Sequence changes in a minibinder against an Armatimonadetes four helix bundle protein

Target, a four helix bundle protein from Armatimonadetes bacterium CG07_land_8_20_14_0_80_40_9: MVDKDGLRKARDFYKKAIEEYKRAKACPDRGEGTNDVLFRDAGEKGWNAIVLATNYIIKEITGKSSKSNKERRKNLREVEAKNGKLKRYRFYERFAARAYILHMNCFYDGIYTEDELEENLKKVKEYIGDAEKVINKGLNPAG

Starting binder, 65 residues: NEKAEDLEVFQELLQRRLKRRARRASGDDDDDDDDDDDDDDEASDDARQFLRLFAKKYGIPIPFF

A model of the two together, with the target as the first chain:
Amino acid sequence: MVDKDGLRKARDFYKKAIEEYKRAKACPDRGEGTNDVLFRDAGEKGWNAIVLATNYIIKEITGKSSKSNKERRKNLREVEAKNGKLKRYRFYERFAARAYILHMNCFYDGIYTEDELEENLKKVKEYIGDAEKVINKGLNPAG
Amino acid sequence: NEKAEDLEVFQELLQRRLKRRARRASGDDDDDDDDDDDDDDEASDDARQFLRLFAKKYGIPIPFF
Repeated sequence: MVDKDGLRKARDFYKKAIEEYKRAKACPDRGEGTNDVLFRDAGEKGWNAIVLATNYIIKEITGKSSKSNKERRKNLREVEAKNGKLKRYRFYERFAARAYILHMNCFYDGIYTEDELEENLKKVKEYIGDAEKVINKGLNPAG
Repeated sequence: NEKAEDLEVFQELLQRRLKRRARRASGDDDDDDDDDDDDDDEASDDARQFLRLFAKKYGIPIPFF
């Protein structure tokens, strides 16, 4: 069993985000807002996946636990400083963009488009995949 | 709060972008020397999305970005 639960749970949240996005797309409610709740929830689930993946990256590379987004940003800067290969993954700015677009704009403020949300959910999948590559490639100092 | 943190992130992403432009303006581009990060304009797409959307949301003029 894969018991690296940080990424398994992150993938589960991503899958649920995609399910809800597809559900919202199948509900052709133009301007009435009944599918708005589903779109916004999909964004938040995608954001939860990012948070879990980020916690995993930080823990595996630095050994630190992160309990706030401010701490996650600080610790991602530390991850980027470890070496140029980790820096090129740009986890900091990817985390920041997903936080702003999926969590603040989409979920809290209801500001999004369907295409923007779809694109950003694809970026959640890519982020999780890159987190797995980084840890499995032996860039983890503990390895 | 989260809005104060968003402004802090905006300033950091903007600083990173301006630092890259300043390095190019200082003549590092004279010999066409490539930086490993130059083909990462796709990578800066996340930063650009943040900066553009934040500026639009708060009515910040975009003299350069």

The site was a mostly helical surface, rich in basic target residues (Arg73, Arg77, Arg88, Arg90, Arg94, Arg98, Lys123). It also offered acids such as Glu80, Glu93 and Asp109, and a more hydrophobic stretch comprising Tyr92, Ala96, Ala97, Tyr100, Ile101 and Met104. The binder laid two helices against it.

All structures and binding effects described here were computed, and none was measured. Each variant was compared with the parent sequence, meaning the best design up to that point.

1. Glu2Lys reversed a charge at the start of the binder's first helix, where the glutamate rested against target Met104. Predicted binding was essentially unchanged, and the parent sequence stayed. The lysine still touched Met104 and also reached target Tyr108, suggesting that this contact depended little on the sign of the charge.

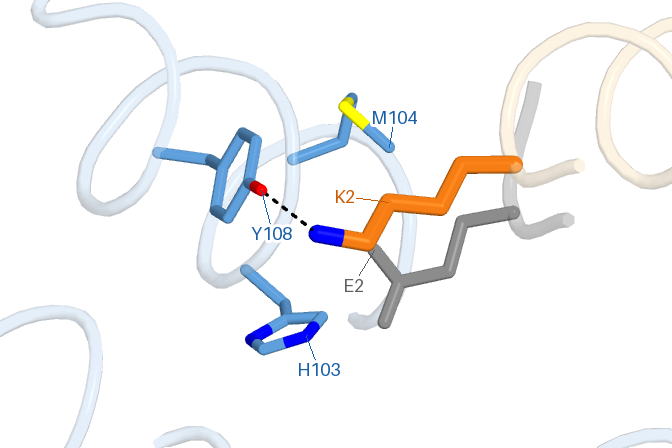
Glu2Lys, with the old side chain in gray, the new one in orange, and target His103, Met104 and Tyr108 in blue. These views use one predicted model apiece and draw its polar contacts as dashes; the text counts only contacts that most of the models share.

2. Glu12Lys replaced a first-helix glutamate that lay against target Arg77 and Tyr92, forming a salt bridge with the first and a hydrogen bond with the second. The variant came out behind in the prediction and was dropped. It could not be placed reliably on the target, but turning an ion pair into two neighboring positive charges is a likely cause.

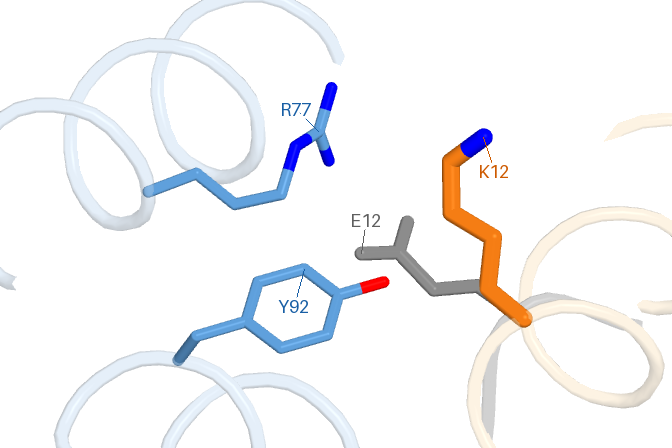
Glu12Lys beside target Arg77 and Tyr92.

3. Val9Tyr put an aromatic ring where a small first-helix side chain sat against target Arg73. The change was predicted to be damaging, so valine stayed. No dependable binding geometry emerged; tyrosine may simply have been too large for the space between the helix and the target.

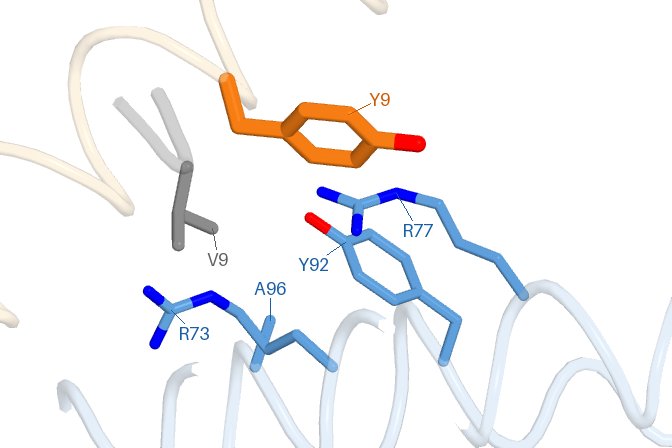
Val9Tyr laid onto the parent's pose, with target Arg73, Arg77, Tyr92 and Ala96.

4. Asp6Leu/Glu12Gln/Phe50Tyr altered both helices. Asp6 had touched target Tyr100, Glu12 had engaged target Arg77 and Tyr92, and Phe50, on the second helix, had covered target Ala96 and Tyr100. Predicted binding was reduced, and the set was discarded. The bound arrangement was uncertain. Losing the negative charge at position 12 would fit variant 2, although the leucine or the added tyrosine hydroxyl could equally have been responsible.

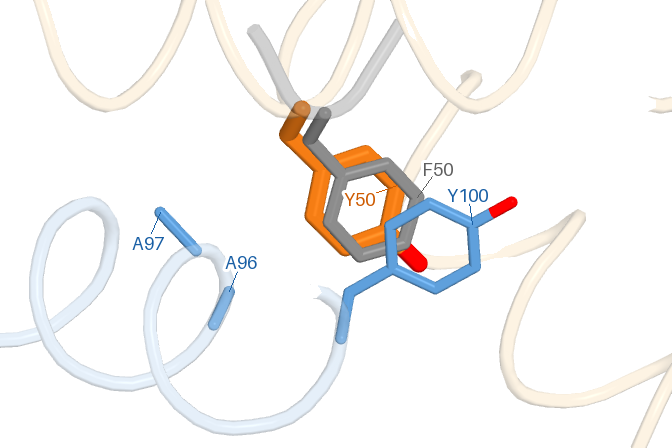
Phe50Tyr with target Ala96, Ala97 and Tyr100.

5. Asp37Ser removed a second-helix acid that only grazed target Arg88. It was predicted to be tolerated, without displacing the parent sequence. Serine made no lasting contact, and binder Asp46 lost its contact with target Ala97. Neither that contact nor the charge at position 37 appeared to contribute much.

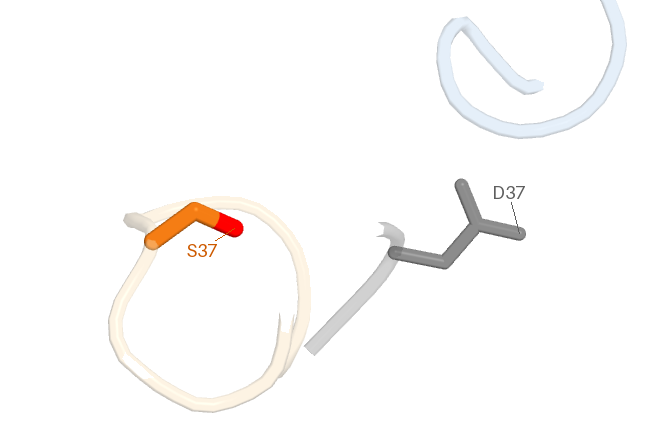
Asp37Ser, with the old binder laid onto the new pose and no target residue near enough to draw.

6. Arg16Phe/Ala47Val/Lys57Met made three positions more hydrophobic. Arg16 had paired with target Glu80 and leaned on Tyr92, close to the like charge of Arg77. Ala47 had brushed target Glu93, and Lys57 had formed a salt bridge with target Asp109. The result was a large predicted loss, and the variant was rejected. The model found no convincing placement. Removing two salt bridges at once is a plausible explanation, but the three effects could not be separated.

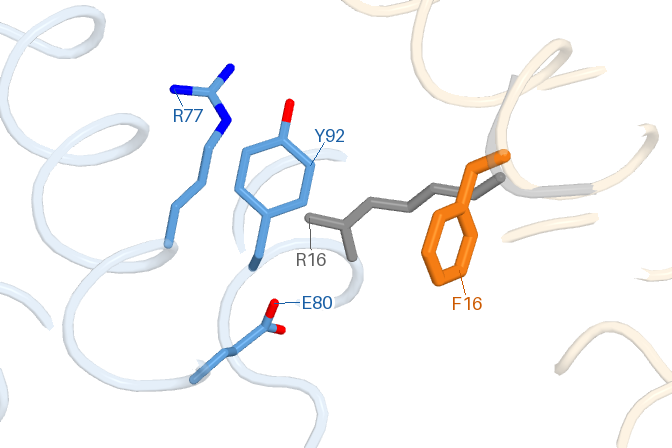
Arg16Phe laid onto the parent's pose, with target Arg77, Glu80 and Tyr92.

7. Glu5Phe exchanged the first-helix salt bridge partner of target Arg73 for an aromatic residue. By the model, this variant was less likely to bind, and Glu5 was retained. Its position on the target was unresolved. A ring can stack against arginine, but here it apparently could not substitute for the charge pair.

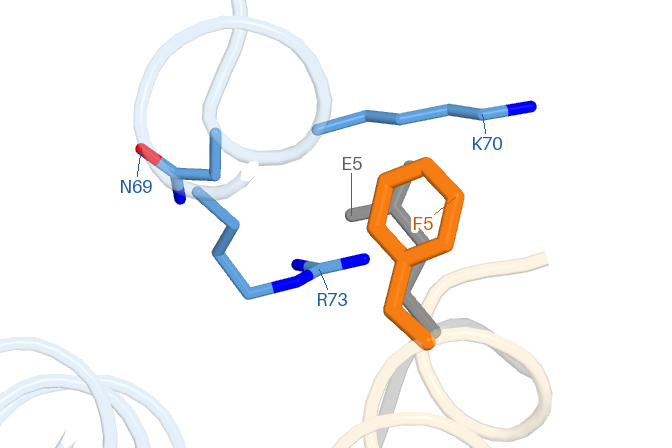
Glu5Phe near target Asn69, Lys70 and Arg73.

8. Asp6Met replaced the short first-helix acid lying against target Tyr100. Predicted binding improved, and this became the parent sequence. Methionine touched both Tyr100 and Met104 of the target. Elsewhere, binder Ala47 met target Glu93, binder Phe50 took over from Asp46 against target Ala97, and binder Ala43 eased off target Arg90. A flexible nonpolar chain probably suited the Tyr100 and Met104 patch better than a carboxylate, which is costly to shield from water. Leucine here had accompanied two other changes in variant 4, so that loss did not contradict this reading.

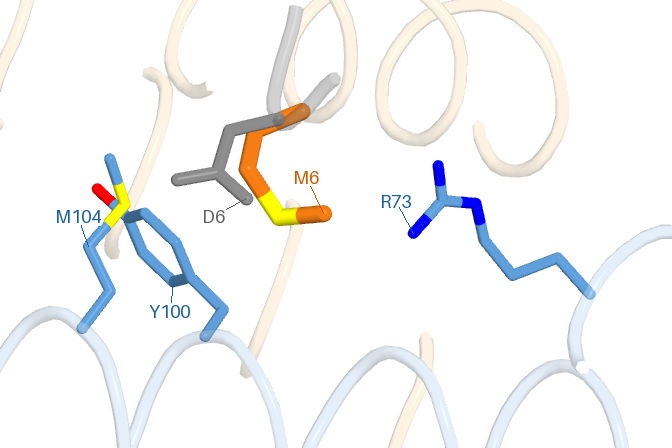
Asp6Met with target Arg73, Tyr100 and Met104.

9. Glu5Ser/Val9Thr/Phe54Tyr introduced three hydroxyl groups. Glu5 had paired with target Arg73, Val9 had rested on the same arginine, and Phe54 had contacted target Tyr100. The combination came out behind in the prediction and was not kept. Ser5 made a hydrogen bond to Arg73, Thr9 only skimmed the target, and Tyr54 stayed on Tyr100. A looser hold on Arg73 would agree with variants 3 and 7, though no single change was isolated.

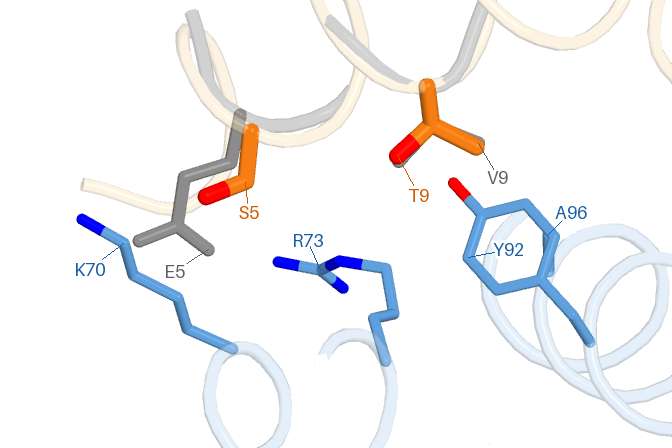
Val9Thr and Glu5Ser with target Lys70, Arg73, Tyr92 and Ala96.

10. Arg20Ala/Ser44Asp/Gln49Arg involved two glancing contacts, Arg20 with target Glu93 and Ser44 with target Arg90 and Glu93. Gln49 had hydrogen-bonded to target Arg98 and touched Ile101. Predicted binding stayed about level, so the parent sequence stood. Arg49 kept the Ile101 contact and paired with target Glu119, while binder Asp46 gained contacts with target Glu93 and Ala97, and binder Phe50 left Ala97. These exchanges may have cancelled out, or each may have been small.

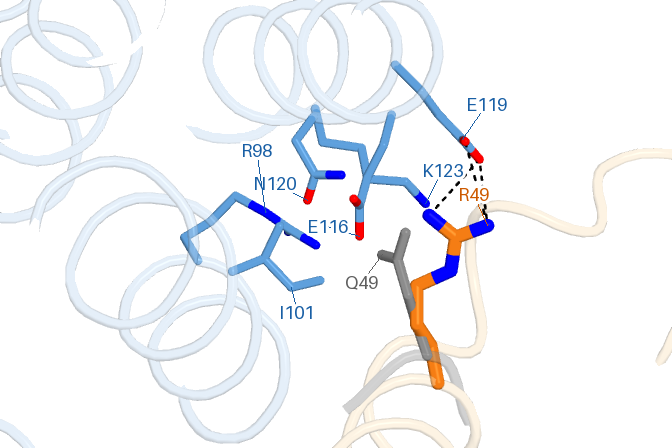
Gln49Arg among target Arg98, Ile101, Glu119 and Lys123.

11. Ala43Ile enlarged a second-helix residue in marginal contact with target Arg90. It gave a predicted gain and joined Met6 in the parent sequence. The isoleucine itself still hardly reached Arg90, so its own contacts did not explain the result. Binder Arg16 gained packing and a salt bridge with target Glu93, while binder Gln49 lost its hydrogen bond to target Arg98 and binder Phe50 left target Ala97. The binder may have settled a little differently.

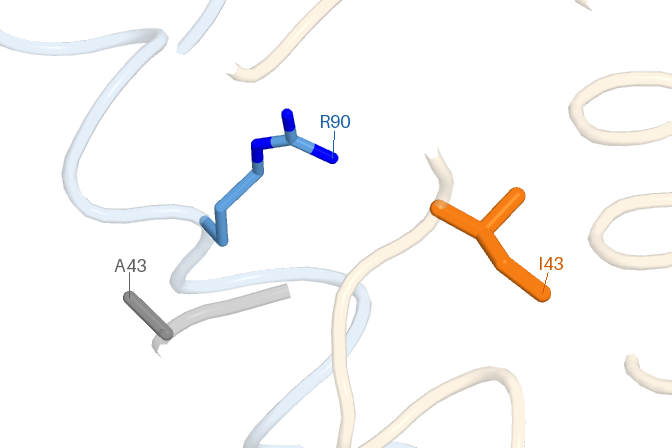
Ala43Ile beside target Arg90, with the old binder laid onto the new pose.

12. Glu42Arg reversed the charge of a second-helix residue that lightly touched target Arg90. Predicted binding was reduced, and the glutamate stayed. Arg42 found no stable partner. Although binder Ile43 now lay against target Tyr89 and Arg90, target Glu93 lost its interactions with binder Arg16 and its hydrogen bond with binder Ser44. Extra positive charge near this basic region may have shifted the helices unfavorably.

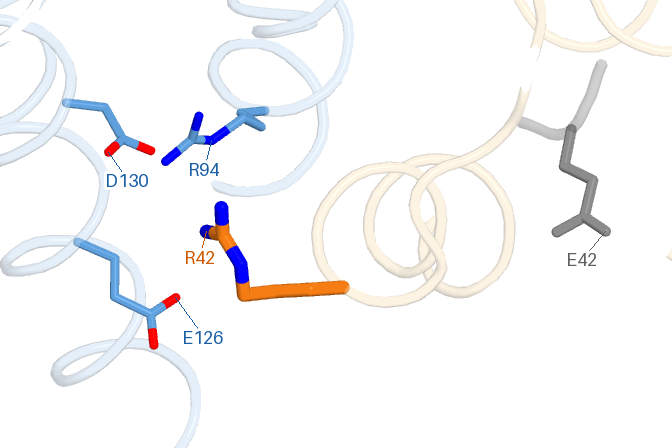
Glu42Arg with target Arg94, Glu126 and Asp130, the old binder laid onto the new pose.

13. Asp33Ala neutralized a binder loop residue with no persistent target contact. The change was predicted to be tolerated, but was not carried forward. Alanine likewise stayed clear of the target, which probably explains the lack of effect.

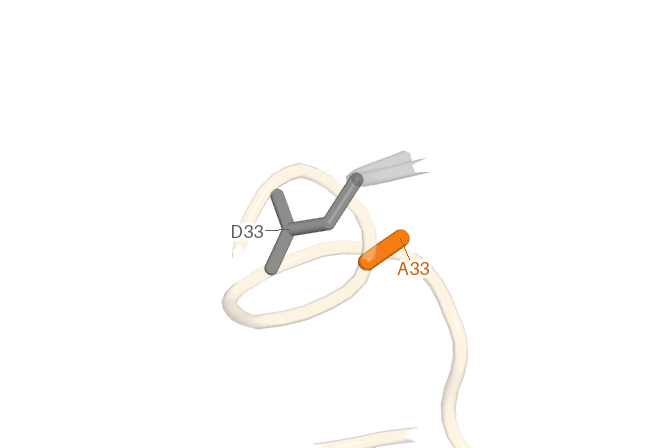
Asp33Ala, with no target residue close enough to be shown.

14. Arg20Met/Asp36Trp/Ser44Asn changed three polar residues. In the current parent sequence, Arg20 formed a salt bridge with target Glu93, Asp36 grazed target Arg88, and Ser44 lay against target Arg90 while hydrogen-bonding to Glu93. The variant fell far behind in the prediction and was discarded. Met20 and Trp36 held no steady contacts, and Asn44 just reached target Lys123. Binder Arg16 also stopped packing against Glu93 and sat near target Arg77. Disruption around Glu93 may have outweighed the contacts regained by binder Asp46 and Gln49, though the tryptophan could also have contributed.

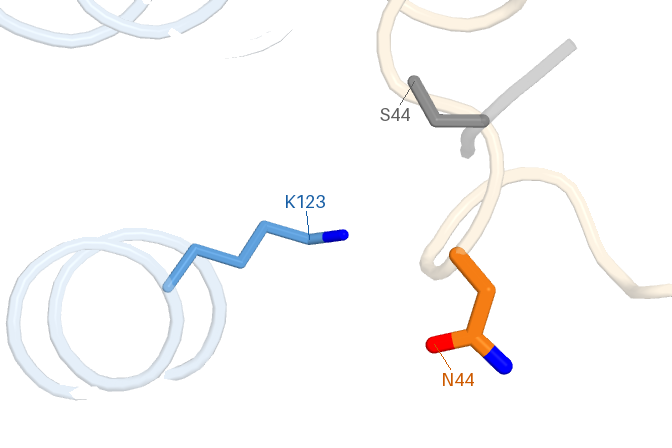
Ser44Asn near target Lys123, with the old binder laid onto the new pose.

15. Asp39Trp replaced a second-helix acid that paired with target Arg88 and touched Arg90. A predicted loss followed, leaving the parent sequence as it was. Tryptophan did not settle on the target, and binder Arg16 lost its packing against target Glu93. This arginine-rich edge seemed to suit a complementary charge better than hydrophobic bulk.

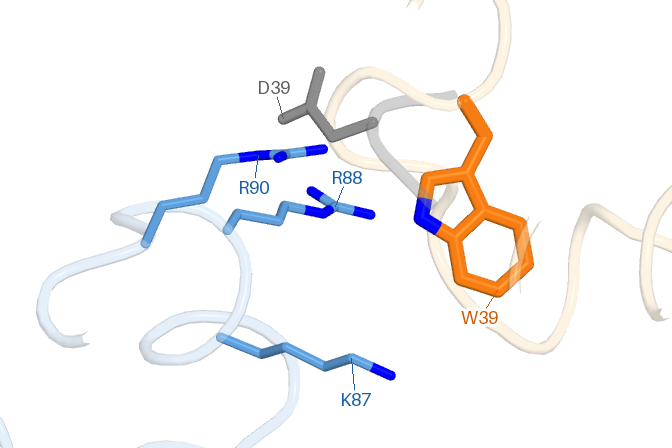
Asp39Trp with target Lys87, Arg88 and Arg90.

16. Asp46Glu added one methylene to a second-helix acid that bridged target Arg98 and Lys123 and rested on Arg94. It was predicted to be damaging and was not adopted. Glutamate kept all those interactions and added target Ala97, so the contacts did not account for the loss. Perhaps the longer chain was more strained, or gave up more freedom, in reaching the same partners.

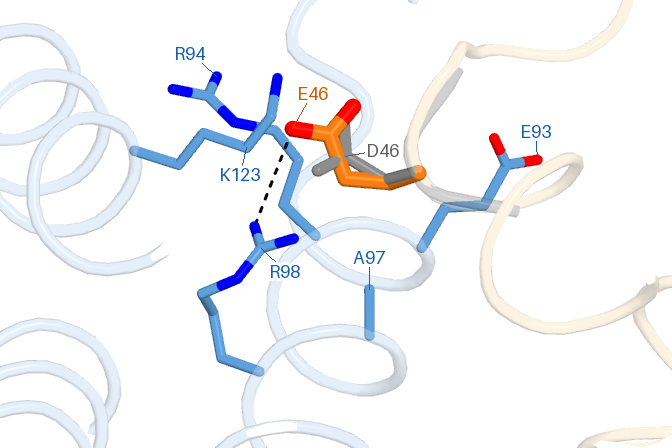
Asp46Glu among target Arg94, Ala97, Arg98 and Lys123.

17. Asp32Glu/Ser44Asp/Ala47Ile combined a loop change away from the target with two in the second helix. Ser44 had touched target Arg90 and hydrogen-bonded to target Glu93, against which Ala47 also sat. The set was predicted to be advantageous and became the parent sequence. Asp44 formed a salt bridge with Arg90, Ile47 stayed against Glu93, and binder Ile43 settled onto target Arg90 and Arg94. In exchange, binder Asp46 and Phe50 lost contact with target Arg94 and Ala96 respectively, and binder Glu42 approached the like charge of target Glu126. The new ion pair and fuller packing may have worked together. No single change could take the credit, and Ser44Asp had also appeared in variant 10 without a net gain.

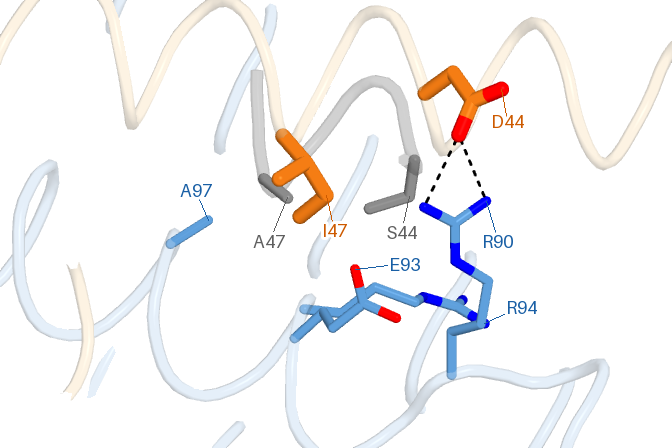
Ala47Ile and Ser44Asp with target Arg90, Glu93, Arg94 and Ala97.

The best design overall was variant 17, carrying Asp6Met/Asp32Glu/Ala43Ile/Ser44Asp/Ala47Ile. It came out far ahead of the starting binder in the prediction, with a confidently modelled interface.

Final binder: NEKAEMLEVFQELLQRRLKRRARRASGDDDDEDDDDDDDDDEIDDDIRQFLRLFAKKYGIPIPFF

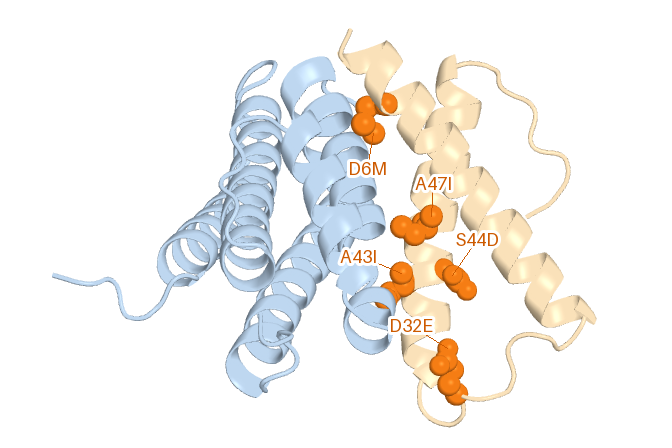
The final complex, with the target in pale blue, the binder in pale orange, and side chains that differ from the start as orange spheres.

For this target, the predictions favored nonpolar packing flanked by matched charges. Binder Met6, Phe50, Phe54 and Tyr58 gathered around target Tyr100, with binder Leu53 on target Ile101. Of these, only methionine at position 6 was tested alone. Isoleucine was favored at binder position 43, and Asp44 and Ile47 as part of a combination. The predictions also supported keeping binder acids opposite target bases: Glu5 for Arg73, Glu12 for Arg77, Asp39 near Arg88, and the short Asp46 for Arg98 and Lys123. A compact valine suited binder position 9. Binder Arg16, facing target Glu80 and Glu93, and binder Lys57, facing target Asp109, looked worth preserving, although they were only changed together.

By the model, the changes to avoid were large aromatics at binder positions 5, 9 and 39, positive charge at 12 and 42, and a longer acid at 46. Positions 2, 33 and 37 accepted the changes tried, with no clear predicted benefit.